Designing a nanobody against a HicB-like antitoxin

Our target is a HicB-like antitoxin domain-containing protein from Cyanophyceae.

Here is its sequence: MVWVYQGAIGLSQPNMGSVQSHHELMKTFTAIVERDSETHLYVGYVPGFPGAHSQGETLDELQENLREVIEMLLEDEEVLFETEFIGTQQIVVQ

And here is the starting nanobody, numbered sequentially along the chain: QVQLQESGGGLVQAGGSLRLSCAASGSISSLDTMGWYRQAPGKQRELLASILPSNFKYYADSVKDRFTISRDNAKNTVYLQINSLKPEDTAVYYCNSFQFSGSKKLSSYWGQGTQVTVSS

Structure prediction before any mutation:
Amino acid sequence: MVWVYQGAIGLSQPNMGSVQSHHELMKTFTAIVERDSETHLYVGYVPGFPGAHSQGETLDELQENLREVIEMLLEDEEVLFETEFIGTQQIVVQ
Amino acid sequence: QVQLQESGGGLVQAGGSLRLSCAASGSISSLDTMGWYRQAPGKQRELLASILPSNFKYYADSVKDRFTISRDNAKNTVYLQINSLKPEDTAVYYCNSFQFSGSKKLSSYWGQGTQVTVSS
Repeated sequence: MVWVYQGAIGLSQPNMGSVQSHHELMKTFTAIVERDSETHLYVGYVPGFPGAHSQGETLDELQENLREVIEMLLEDEEVLFETEFIGTQQIVVQ
Repeated sequence: QVQLQESGGGLVQAGGSLRLSCAASGSISSLDTMGWYRQAPGKQRELLASILPSNFKYYADSVKDRFTISRDNAKNTVYLQINSLKPEDTAVYYCNSFQFSGSKKLSSYWGQGTQVTVSS
């Protein structure tokens, strides 16, 4: 399961959906999720977002924990993102 | 409910190293991430490194070649090894910890900080 918050803080975006334009405060981020082979815990982090990581015993718990962490980080002073997430690509090797 | 105590700071020459320690006590059974921040006078506090109980580690790009975070679960202590120190690393270094309660509410705890001063 991928946790998604919309990034690009401080930017206005054109929105073709009339209802969503009234909720411009919704933010979406993509989390990378891995399962630790020793603890079997799920670990998630948002690329380029310092401190936006957490863990959980289930994917649902991880999602809830990441949401809490991200919300706390966004309540602090200005967040300085290190990178912009663009997407994922599959790399085929021989 | 969590108390964090930093130690290991001090005065060091450029190029030197220090090992900072952060000992956690109190209600530590539900700790999430533990991390190190620093703040120089007049600047915003910045996250340097953090570590989850699952041993996932994060490093800020500015320090990832020089700093190493580790955890000693037997002592409930997190360490930051800071190598190849530069005068611009001069700051107060703070330990921070997140803890989730039974209601999933996140709390954040801070130590009082330890001074690192790097002379040229």

Every structure and verdict on binding comes from computation, and nothing has been measured.

The first candidate carries F56L and S108P. The binder's F56, in CDR2, lies against target V43, Y45 and H53, while its S108, in CDR3, rests on target M72. The pair is predicted to be severely damaging. No reliable binding pose emerges, so we can only speculate that losing the ring, or constraining the backbone with proline, spoils the fit.

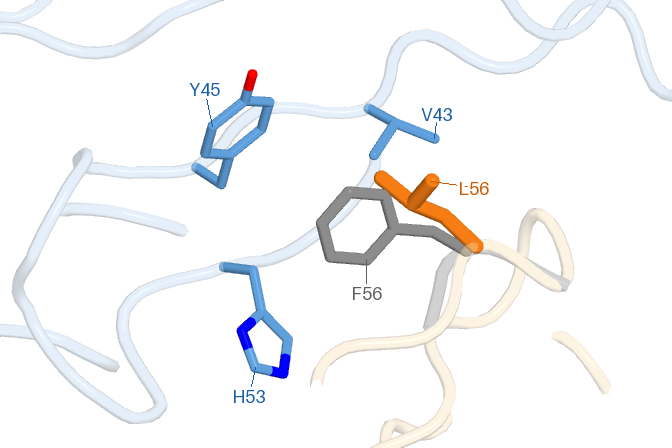
F56L is overlaid on the earlier pose near target V43, Y45 and H53, with the old side chain gray, the new one orange and target residues blue. These views use one predicted model apiece and draw its polar contacts as dashes; a bond that most other predictions lack is treated as absent in the text.

Next come L52N and F100S. In the starting nanobody, L52 covers target strand residues H53, S54 and Q55, and F100 leans on the target's helix at N65 and E68. By the model, this candidate is far less likely to bind. Its placement is uncertain, but both mutations trade a hydrophobic side chain for a polar one, plausibly leaving less surface to bury.

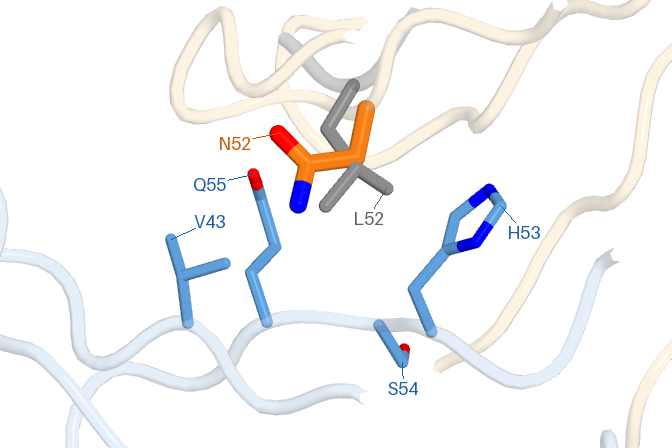
L52N is overlaid on the earlier pose beside target V43, H53, S54 and Q55.

Now consider Y58D with S108R. The binder's Y58 touches target P50 and H53 and hydrogen-bonds to E82, while S108 meets M72. This candidate ranks higher and becomes the best design so far. D58 hydrogen-bonds to the backbone of target G51, and R108 keeps the M72 contact while forming a salt bridge with D76. Arginine's long stem and positive tip seem suited to a methionine beside an acid, though either mutation could account for the gain.

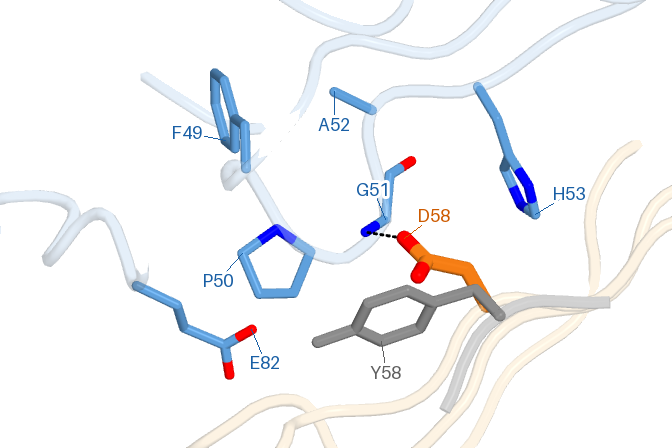
Y58D is shown with target F49, P50, G51, A52, H53 and E82.

On that background we have L52N and L106F. The first leucine spans target H53 to Q55; the second, in CDR3, nestles against target E68, V69 and M72, with a backbone hydrogen bond to E68. The result is a much poorer predicted binder. N52 retains only H53, and F106 loses V69 and the backbone bond. The fit to both strand and helix appears to loosen.

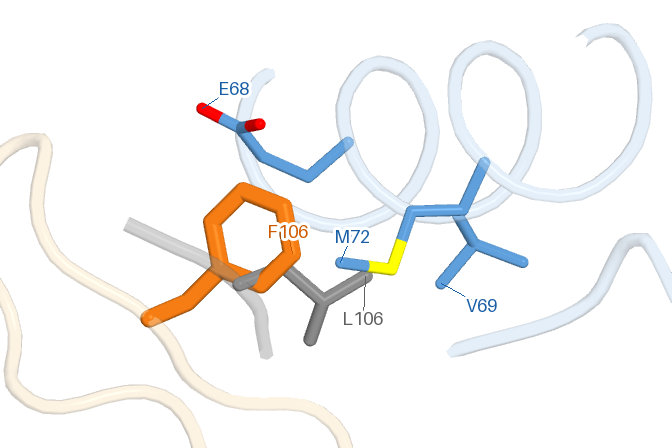
L106F is shown against target E68, V69 and M72.

The next candidate combines S50T, F56D, S107V and R108Y. Binder S50 hydrogen-bonds to target H53, F56 covers V43, Y45 and H53, S107 grazes M72, and R108 pairs with D76. Together they are expected to reduce affinity sharply. The model cannot place this binder with confidence. Tyrosine cannot keep the salt bridge, and aspartate brings charge to a partly hydrophobic patch, so either may contribute.

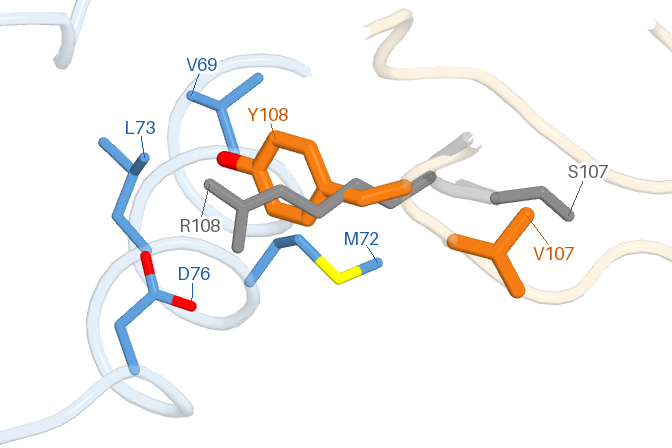
R108Y and S107V are overlaid on the earlier pose near target V69, M72, L73 and D76.

What about S54E and L106V? The binder's S54 makes backbone and side-chain hydrogen bonds to target Q55, and L106 sits on the helix at E68, V69 and M72. This candidate ranks far lower. E54 still bonds to Q55, but no longer through its backbone, and the shorter V106 misses V69. Glutamate may also be unwelcome so near the target's acidic D36.

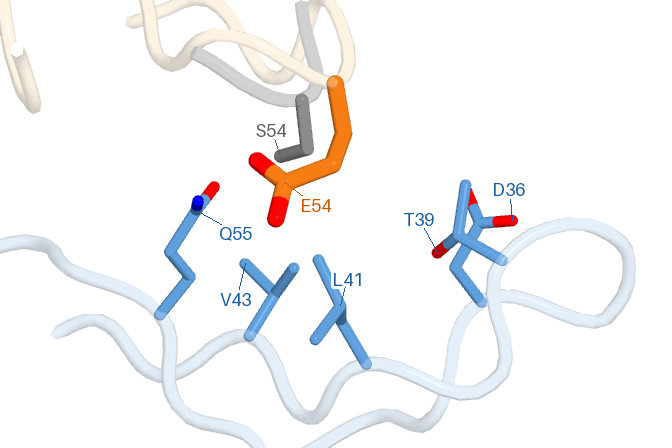
S54E is shown among target D36, T39, L41, V43 and Q55.

We turn to L52Y, F100Q, K105W and R108K, all at once. Binder L52 lies along the target strand, F100 contacts N65 and E68, K105 brushes E68, and R108 engages M72 and D76. The combination is predicted to be highly damaging. There is no trustworthy pose to inspect. The large new aromatics might crowd the interface, but we cannot identify a cause.

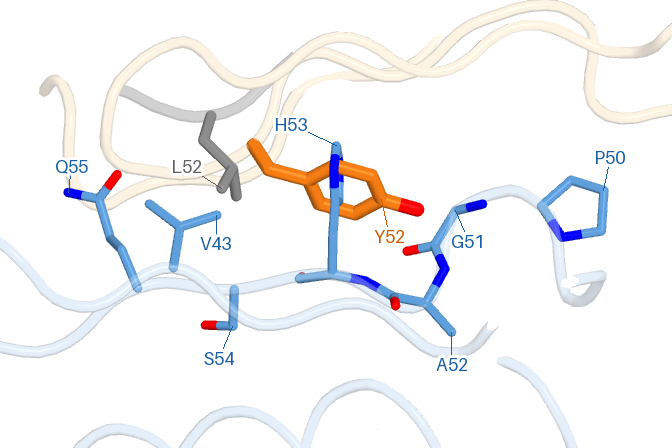
L52Y is overlaid on the earlier pose with target V43 and P50 through Q55.

Then come D32Q, S50G, L52V and L106I. In the best design so far, D32 in CDR1 only skims target S54, S50 bonds to H53, and the leucines rest on the strand and helix. Binding is much less likely, by the model. Q32 has no steady partner, G50 gives up the H53 hydrogen bond, and V52 loses target S54. I106 preserves leucine's contacts, which tentatively points to the trimmed CDR2 side chains as the problem.

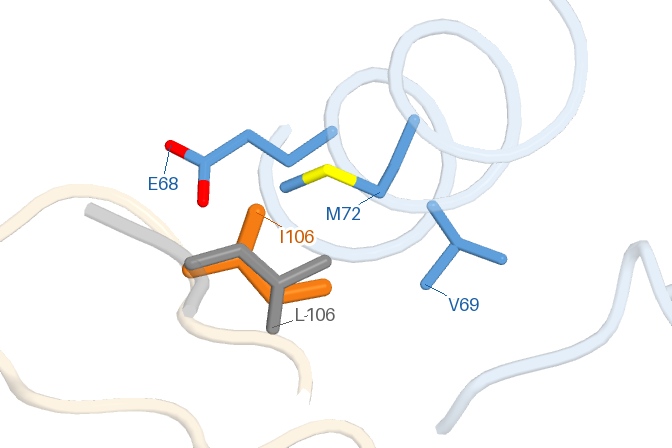
L106I is shown beside target E68, V69 and M72.

Now take F56H and F100R. These binder phenylalanines lie against target V43, Y45 and H53, and against N65 and E68, respectively. Replacing them is expected to enhance affinity, and this is our new best design so far. H56 keeps the old ring's contacts and adds a hydrogen bond to target H53. R100 hydrogen-bonds to N65 and forms a salt bridge with E68. Both plausibly match polar partners better, and the pair comes out ahead even though binder K104 loses its salt bridge to target E61.

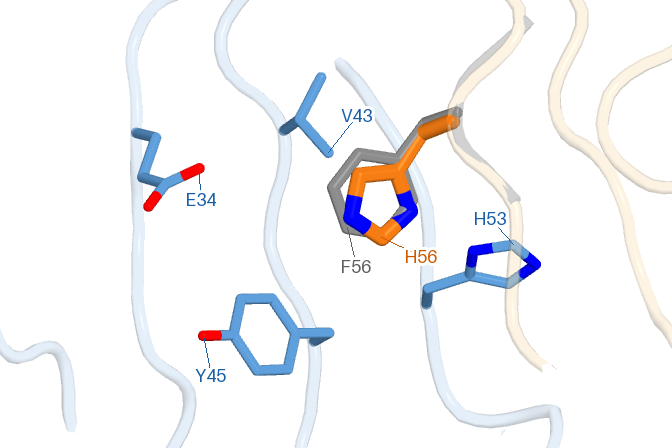
F56H is shown with target E34, V43, Y45 and H53.

The following candidate has D32E and S101D, at binder positions that currently lack any steady contact with the target. These are predicted to be tolerated, with essentially no change, so we keep the previous design. E32 just reaches target N65 and D101 finds no partner, which probably explains why so little happens.

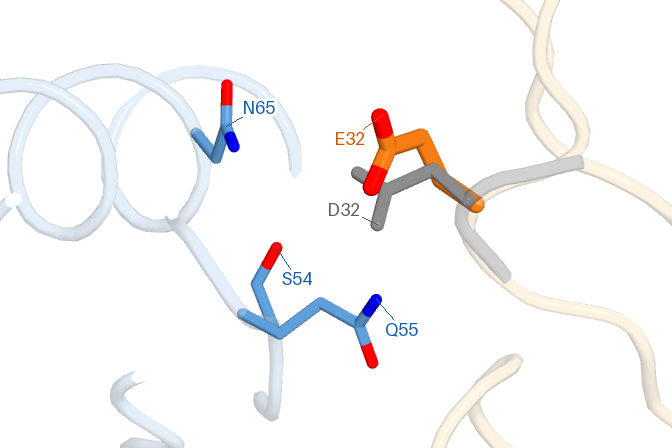
D32E is shown near target S54, Q55 and N65.

Next, D32A joins L106Y. Binder D32 is unengaged, whereas L106 fits against target E68, V69 and M72. This is a poorer predicted binder. A32 remains unengaged, and Y106 hydrogen-bonds to target N65 but gives up V69, M72 and the backbone bond to E68. The salt bridge from binder R100 disappears too. The new polar contact seems inadequate compensation.

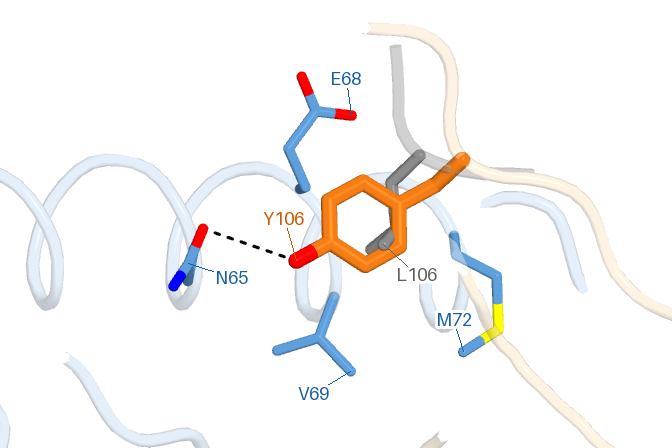
L106Y is shown with target N65, E68, V69 and M72.

Our next set is D32N, P53T, S54T and K57A. On the binder, D32 has no steady partner, P53 rests against target Q55, S54 hydrogen-bonds to it, and K57 lightly touches target H53. The set is predicted to be advantageous, and we carry it forward as the best design so far.

Target Q55 now makes backbone hydrogen bonds with N32, T53 and T54, and the T53 side chain bonds to it as well. Unlike proline, threonine has a backbone NH to offer. T54, with its extra methyl group, contacts target D36, L41 and V43, while A57 stays peripheral. A closer fit along the strand is the likely benefit, although binder H56 loses Y45 and H53, and no single mutation can take the credit.

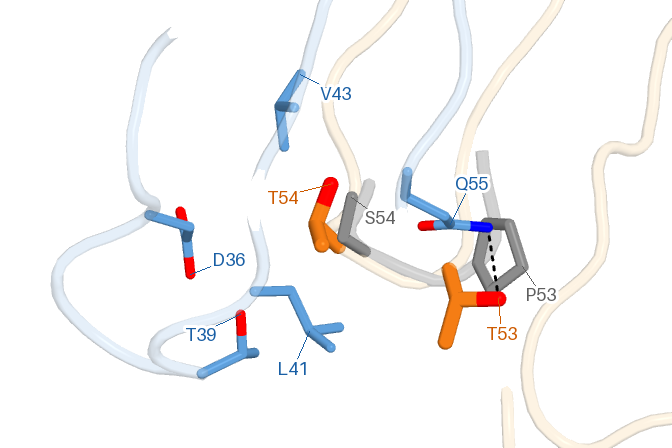
S54T and P53T are shown with target D36, T39, L41, V43 and Q55.

From there we try L31R and D58P. Binder L31 now lies against target L41, Q55 and G56, and D58 bonds to the G51 backbone. The candidate ranks about level, and neither mutation is kept. R31 gains a salt bridge with target E57, and P58 settles against P50 and H53. But the G51 bond goes, as do the backbone bonds from N32 and T53 to Q55, so gains and losses may cancel.

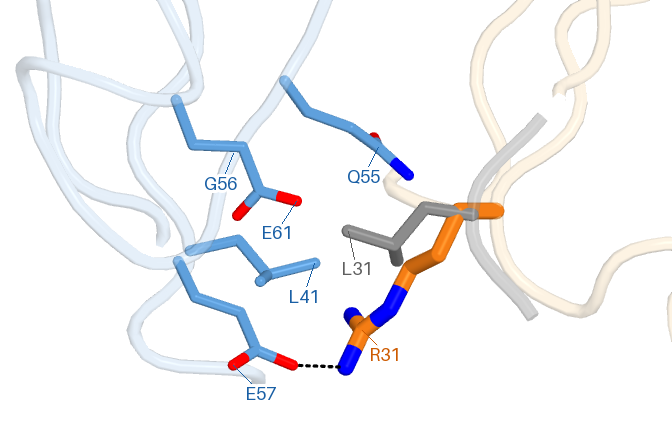
L31R is shown with target L41, Q55, G56, E57 and E61.

Consider L31S with L106V. One binder leucine covers target L41, Q55 and G56, and the other E68, V69 and M72. These mutations are expected to reduce affinity. S31 retains only Q55, and both V106 and binder F98 lose target V69. The smaller side chains probably leave hydrophobic surface poorly covered.

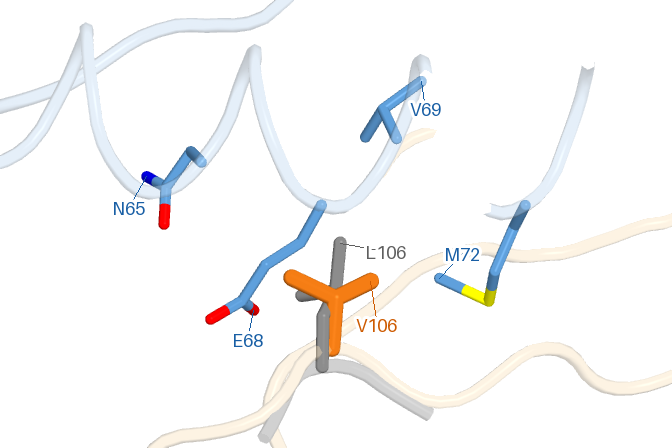
L106V is shown beside target N65, E68, V69 and M72.

Now we have I51W, D58S, F98Y and L106Y. Binder I51 grazes target H53, D58 bonds to G51, F98 lies over V69 and M72, and L106 shares that helical patch. The model ranks this candidate much lower. W51, S58 and Y98 keep their predecessors' contacts, while Y106 shifts toward N65 and loses M72. Binder N32 also loses its bond to target Q55. Added bulk may disturb the loops, but the contacts do not fully explain so large a drop.

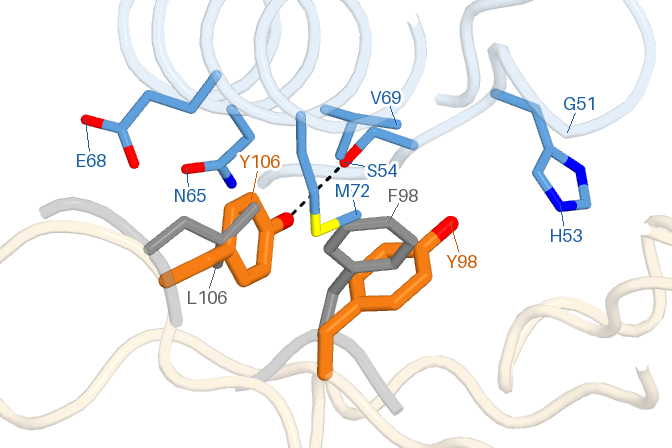
L106Y and F98Y are shown with target G51, H53, S54, N65, E68, V69 and M72.

Here, L31I, T54S, R100F and R108S come together. Binder L31 and T54 both touch target L41, while R100 and R108 pair with E68 and D76. The candidate is far less likely to bind, by the model. Both salt bridges vanish, I31 keeps only Q55, and S54 loses L41 and V43. Weaker charge pairing and thinner hydrophobic contact probably both matter.

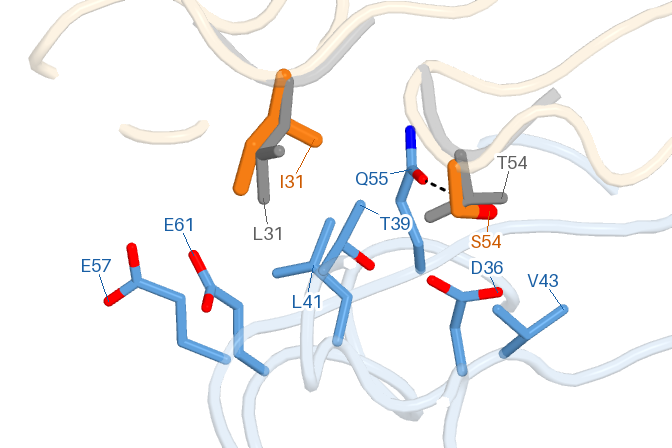
T54S and L31I are shown with target D36, T39, L41, V43, Q55, E57 and E61.

The best design overall therefore carries D32N, P53T, S54T, F56H, K57A, Y58D, F100R and S108R. It ranks far higher than the starting nanobody, and its interface is predicted with confidence.

Its sequence is: QVQLQESGGGLVQAGGSLRLSCAASGSISSLNTMGWYRQAPGKQRELLASILTTNHADYADSVKDRFTISRDNAKNTVYLQINSLKPEDTAVYYCNSFQRSGSKKLSRYWGQGTQVTVSS

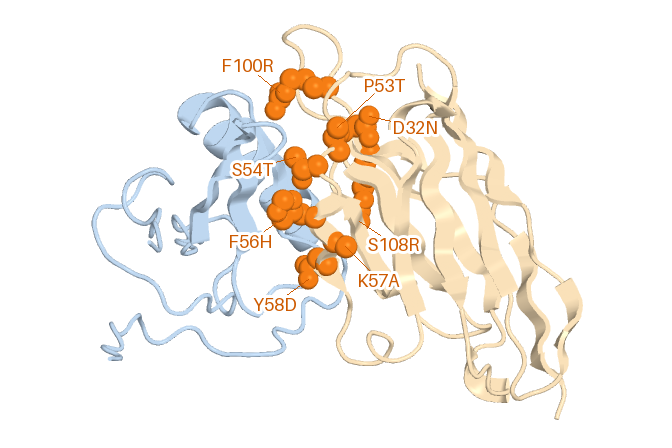
The final complex shows the target in pale blue, the binder in pale orange and the side chains that differ from the start as orange spheres.

So what does this target want? Along its strand at H53 to Q55, the predictions favor hydrogen bonds backed by compact hydrophobic contacts. On the binder, that means S50 facing H53, L52 lying along the strand, N32, T53 and T54 bonding to Q55, and L31 and T54 covering L41. H56 and D58 belong to improved designs, though position 58 appears to allow some variety. On the target's helix, the predictions favor F98 and L106 over V69 and M72, flanked by arginines at 100 and 108 that reach the acidic E68 and D76.

They argue for caution about replacing L52 or L106, since every candidate that does so ranks lower, and against stripping away the arginines or putting an acid at binder position 54. Because the mutations always come in groups, these are predicted preferences for combinations, and the share of each residue remains an inference.